Q: How does a nanobody grip a helical surface where acidic and basic side chains lie side by side, mixed with alanines, a tryptophan and a leucine? That is the problem posed by this site on an Hpt domain-containing protein from Hyphomicrobiales.

The target sequence is: MNDVPEVSTAEVAGEETFQARMTELRRRFVERTRRDADLVRTFTSRLERGEPLAGDLLRDLARTAHGLSGAAGVFGFEAISEAAHRLERRVRRLDGDVGDPRPMLATLEAELEALWARADLV

The starting nanobody is: DVQLQESGGGSVQAGGSLTLSCTASGLIFSIYRMGWYRQAPGKERELIATITRAGTIAYKDSVQGRFIITRDNTGDNTKSTVTLQMNRLKPEDTAVYYCNTRYYSSGGETWGQGTRVTVSS

Structure prediction before any mutation:
Amino acid sequence: MNDVPEVSTAEVAGEETFQARMTELRRRFVERTRRDADLVRTFTSRLERGEPLAGDLLRDLARTAHGLSGAAGVFGFEAISEAAHRLERRVRRLDGDVGDPRPMLATLEAELEALWARADLV
Amino acid sequence: DVQLQESGGGSVQAGGSLTLSCTASGLIFSIYRMGWYRQAPGKERELIATITRAGTIAYKDSVQGRFIITRDNTGDNTKSTVTLQMNRLKPEDTAVYYCNTRYYSSGGETWGQGTRVTVSS
Repeated sequence: MNDVPEVSTAEVAGEETFQARMTELRRRFVERTRRDADLVRTFTSRLERGEPLAGDLLRDLARTAHGLSGAAGVFGFEAISEAAHRLERRVRRLDGDVGDPRPMLATLEAELEALWARADLV
Repeated sequence: DVQLQESGGGSVQAGGSLTLSCTASGLIFSIYRMGWYRQAPGKERELIATITRAGTIAYKDSVQGRFIITRDNTGDNTKSTVTLQMNRLKPEDTAVYYCNTRYYSSGGETWGQGTRVTVSS
């Protein structure tokens, strides 16, 4: 007679392993954001001193914002993902007018700080 | 880098209130948050309240609704003063309270010397 389908021990173990892996990847993402913030703060500091935004810094910031936006979205940090995306769009404007990115930098900095403050409480 | 000056503390009966103060001076731009830790006798040090550079506040559940962290940066860009108003104190709040700062990723943290709070039954 036909067997009744059952959830196997391998399927339960696979789900637990997947959840543990996702938790570790999320933790690594949070730690990586601290390094991303060093570049963001460097950029903010140069703007505050009135220093020009050289192409290499703009390129590095755009790359960092792009990666941060994508990774934050994957891990469900939507506010960070959106803030990073807006910053990336501003920095990559092709008409050569980056405008004033300071409000977008401030928003991203605040969201990252909120993430770390929550992580520090754990 | 950053220097911390703490004040406040002391003894109070259960149900009372105390205010702790911490002033950070020096390179305060590098701080991403200030906070208060406490260490009760025989317990591990625990973070109980934080305020970020941008003003985001968070509390440990055990103090939520009783403790209020605030910050005053007015008038002096070289200093940041954080206060912890502790209300409806309980004997289990008895601990040494430490002001703490954390820096962006390249830095570490700075600790205050600690301020004793004793809550009598």

A: It has to cover nonpolar patches while negotiating charges of both signs. Every structure and outcome here is a prediction, with no binding measurements behind it. Numbering runs sequentially along each chain, not by an antibody scheme. Each design makes one swap in the template, meaning the best binder so far.

Q: What does F29S do in CDR1?

A: It outperforms the starting design in silico and becomes the template. F29 rests against target R41 and forms a backbone hydrogen bond with it, whereas serine has no lasting target contact. These contacts do not explain the gain.

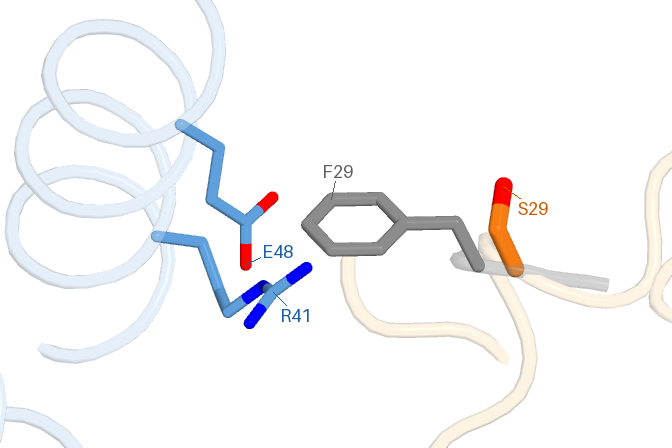
F29S is shown near target R41 and E48, with the old side chain gray, the new one orange and target residues blue. These views use one predicted model apiece and draw its polar contacts as dashes; only those that persist from model to model count as bonds in the text.

Q: And Y104W in CDR3?

A: Predicted binding is about the same, so tyrosine stays. Y104 lies against target R41, E113 and W116 and hydrogen-bonds to E113. Tryptophan loses that bond but also reaches target A37 and E109, while binder S29 gains a backbone hydrogen bond to R41. Broader packing may offset the missing bond.

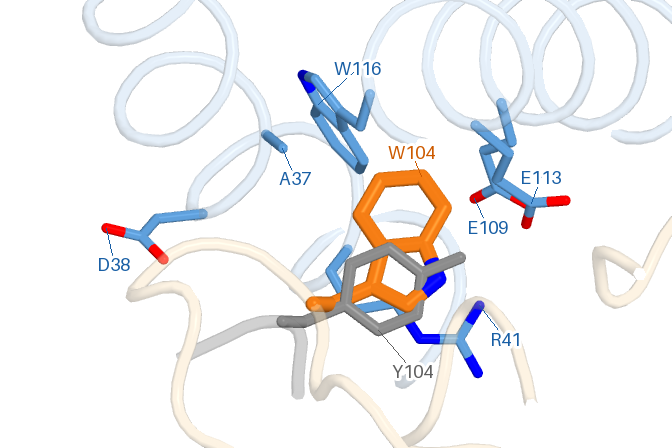
Y104W is shown among target A37, R41, E109, E113 and W116.

Q: What about R102E, also in CDR3?

A: This design is predicted to bind far worse and is dropped. R102 forms a salt bridge with target D120, despite lying near the positive target R34. The glutamate variant has no reliably modelled pose, so repulsion from D120 is only a plausible inference.

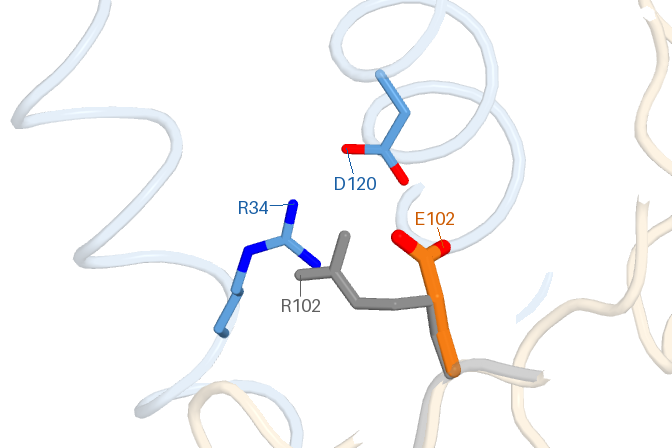
R102E is laid onto the earlier design's pose, beside target R34 and D120.

Q: How does S105P fare in the same loop?

A: It is predicted to bind better, and proline joins the template. Either residue only grazes target D38, but neighboring binder S106 now meets target R34 and hydrogen-bonds to D38 through both backbone and side chain. Binder Y32 and A54 lose hydrogen bonds to target R34 and E113 respectively, and binder Y104 loses its packing against E113. Proline restricts the backbone, so it may help by positioning its neighbor.

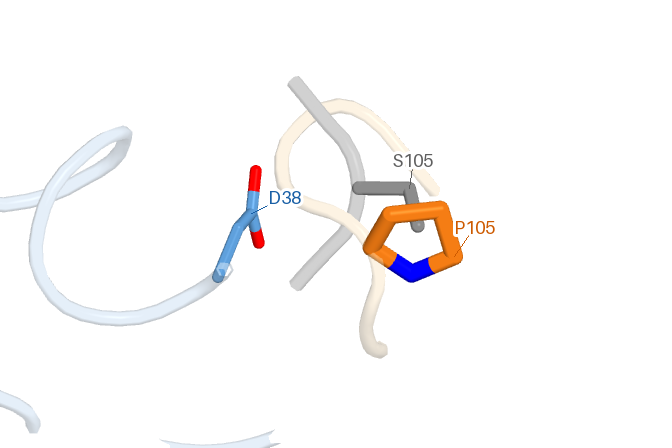
S105P is shown beside target D38.

Q: What happens with R102K?

A: It ties with the template in silico, and arginine stays. Lysine keeps the positive charge but only brushes target D120, losing both the salt bridge and the close approach to target R34. The bridge itself therefore seems dispensable.

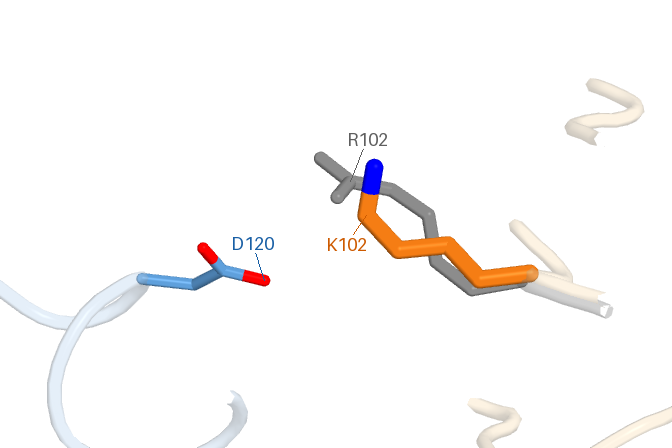
R102K is shown beside target D120.

Q: And Y104F?

A: It underperforms by a wide margin in silico, so Y104 remains. Phenylalanine still sits against target R41 and W116 and adds A37 and D38, but lacks the hydroxyl that bonds to target E113. That bond probably matters for a ring of this size, while the larger tryptophan may compensate for its absence.

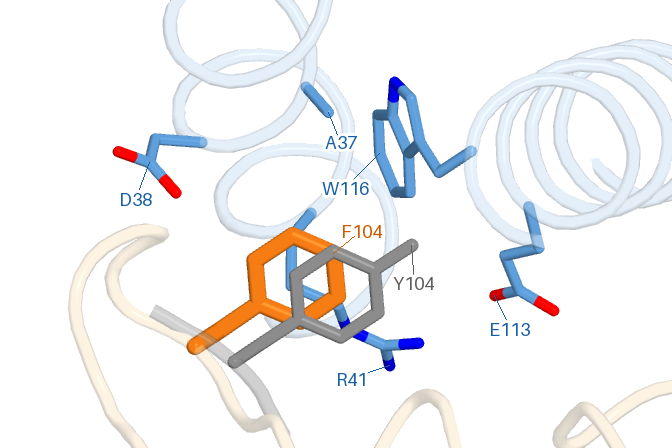
Y104F is shown among target A37, D38, R41, E113 and W116.

Q: What does A58L do in CDR2?

A: Predicted binding improves, and the template now carries L58 alongside S29 and P105. Alanine scarcely reaches target L121, whereas leucine settles against target A117 and R118. Binder R33 also gains packing against target A117 and D120. The longer nonpolar side chain plausibly covers the alanine and the hydrocarbon portion of the arginine.

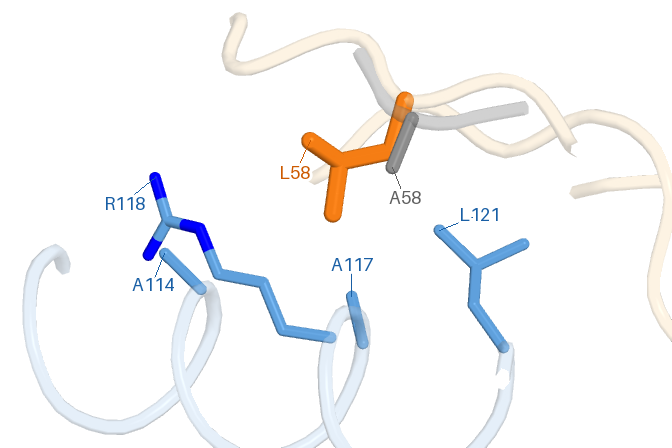
A58L is shown near target A114, A117, R118 and L121.

Q: How does Y104N compare?

A: It is predicted to bind far worse and is not kept. Asparagine holds none of tyrosine's contacts with target R41, E113 and W116. Binder P105 now lies against target R34, A37 and W116, but binder R53 loses its salt bridge to target E109, and binder S106 leaves R34. A small polar group apparently cannot replace the ring's reach.

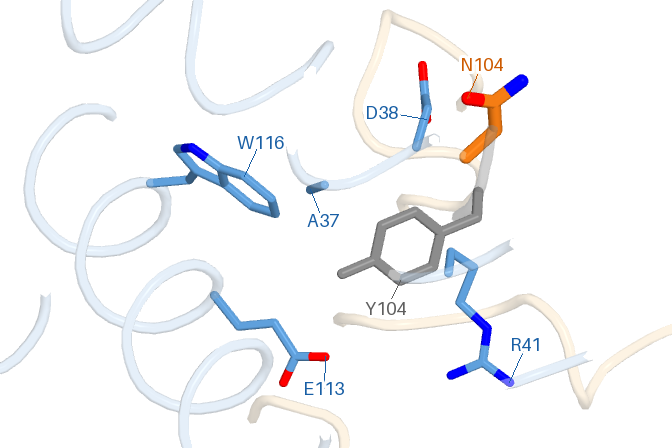
Y104N is shown among target A37, D38, R41, E113 and W116.

Q: What about Y32F in CDR1?

A: The prediction is essentially unchanged, and the template keeps tyrosine. Both rings rest against target E113 and W116, suggesting that this hydroxyl adds little.

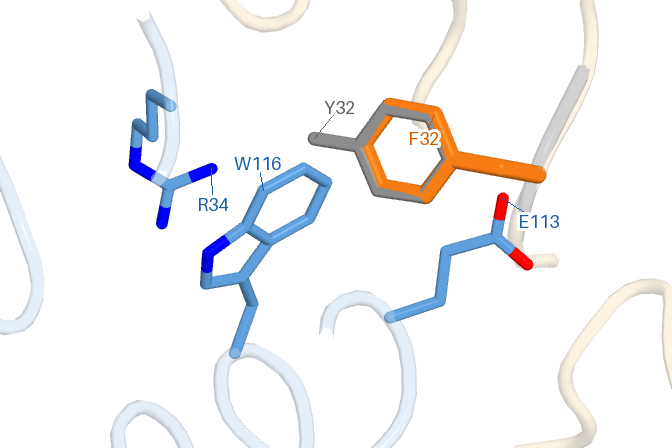
Y32F is shown near target R34, E113 and W116.

Q: And S106Y in CDR3?

A: This design comes out level in silico, so serine stays. Tyrosine preserves the contact with target R34 and the backbone bond to target D38. It trades serine's side-chain bond to D38 for one to target E31, apparently an even exchange.

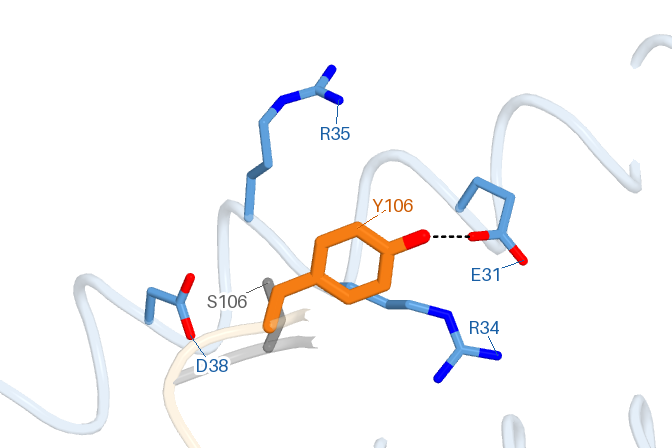
S106Y is shown near target E31, R34, R35 and D38.

Q: What does S106D do there?

A: It is predicted to bind about as well, leaving the template unchanged. Aspartate retains the backbone bond to target D38, but loses serine's other contacts and puts two negative charges close together. Binder Y32 regains its hydrogen bond to target R34, while binder R53 loses its bridge to target E109. The contacts do not clearly explain this tolerance.

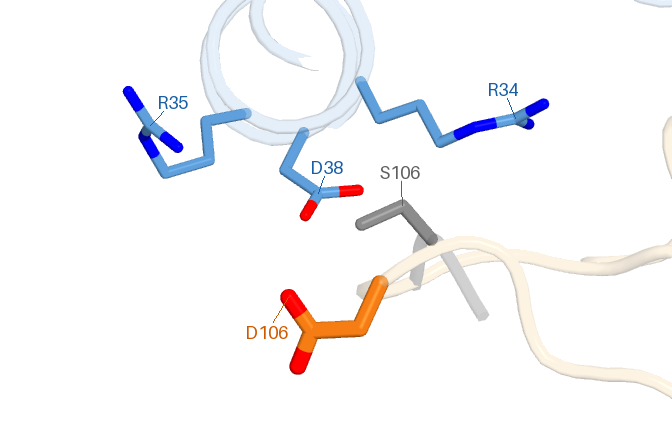
S106D is shown near target R34, R35 and D38.

Q: And S106E?

A: It matches the template in silico and is not adopted. Glutamate gives up the side-chain bond to target D38, keeps the backbone bond, and adds a salt bridge while still lying against target R34. Binder T56 also meets target A114. The backbone bond, common to all these variants, may matter more than the side chain.

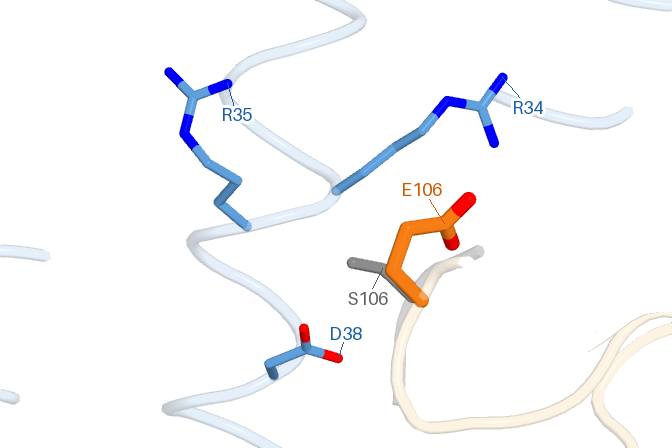
S106E is shown near target R34, R35 and D38.

Q: How does Y32L fare?

A: It underperforms in silico, so tyrosine stays. Leucine only skims target E113 and W116, where the ring makes fuller contact, and binder Y104 also loses its packing against W116. An aromatic ring here may both cover the target and support Y104.

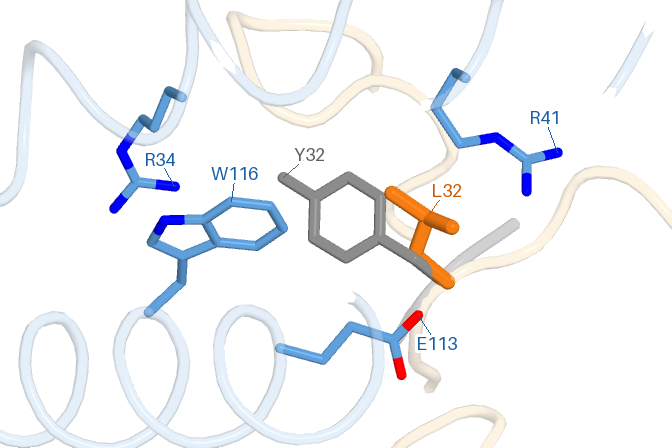
Y32L is shown near target R34, R41, E113 and W116.

Q: What about R102H?

A: Predicted binding holds steady, and arginine is retained. Histidine, usually mostly neutral, replaces the salt bridge to target D120 with a glancing contact and avoids the like-charge pairing with target R34. Binder K60 gains packing against target L121. Avoiding a negative charge seems more important here than supplying a positive one.

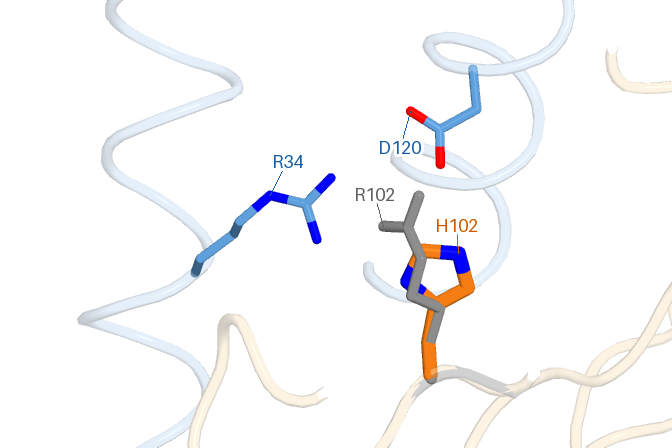
R102H is shown beside target R34 and D120.

Q: And L58I?

A: The two designs are comparable in silico, so leucine stays. Isoleucine covers the same target A117 and R118, while binder T56 and K60 add contacts with target A114 and L121 respectively. Either branched nonpolar shape seems to suit this patch.

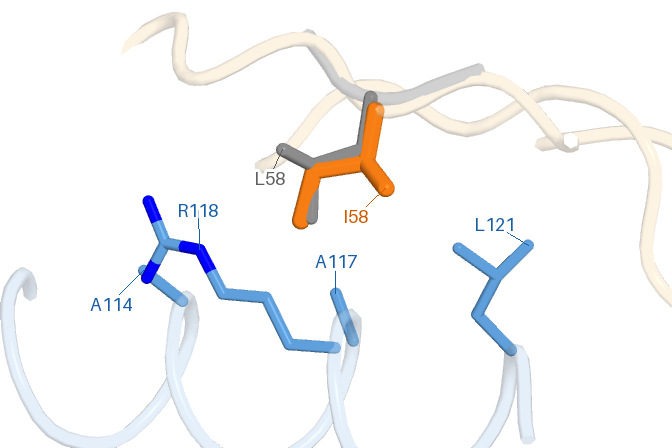
L58I is shown near target A114, A117, R118 and L121.

Q: Which design is best overall?

A: The one combining F29S, S105P and A58L. It is predicted to bind far better than the start, with a confidently modelled interface.

Its sequence is: DVQLQESGGGSVQAGGSLTLSCTASGLISSIYRMGWYRQAPGKERELIATITRAGTILYKDSVQGRFIITRDNTGDNTKSTVTLQMNRLKPEDTAVYYCNTRYYPSGGETWGQGTRVTVSS

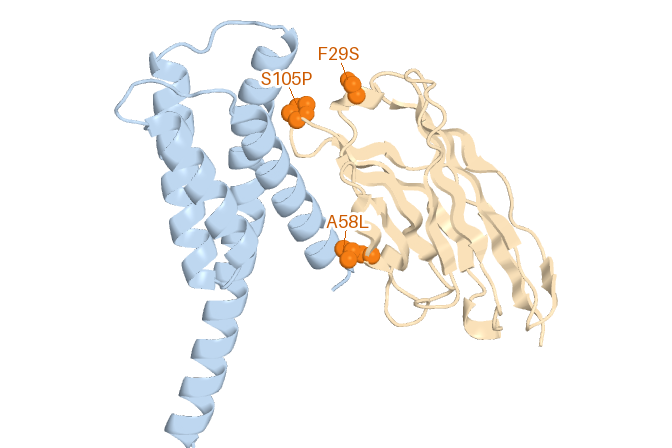
The final complex shows the target in pale blue and the binder in pale orange, with side chains that differ from the start as orange spheres.

Q: What does this target want from a binder?

A: The predictions favor aromatic rings at binder positions 32 and 104, against target E113 and W116. Tyrosine or phenylalanine serves at 32, while 104 takes hydrogen-bonding tyrosine or the broader tryptophan. They also favor leucine or isoleucine at 58 over target A117 and R118, proline at 105 and, for unclear reasons, serine at 29. Position 106 accepts varied side chains while its backbone bonds to target D38.

Around these, binder R33 and R102 pair with target D120, binder R53 pairs with target E109 and E113, and framework L47 and K60 meet target L121. Of that group only 102 is varied, and it tolerates lysine or histidine. The predictions argue against glutamate at 102, leucine at 32, and phenylalanine or asparagine at 104.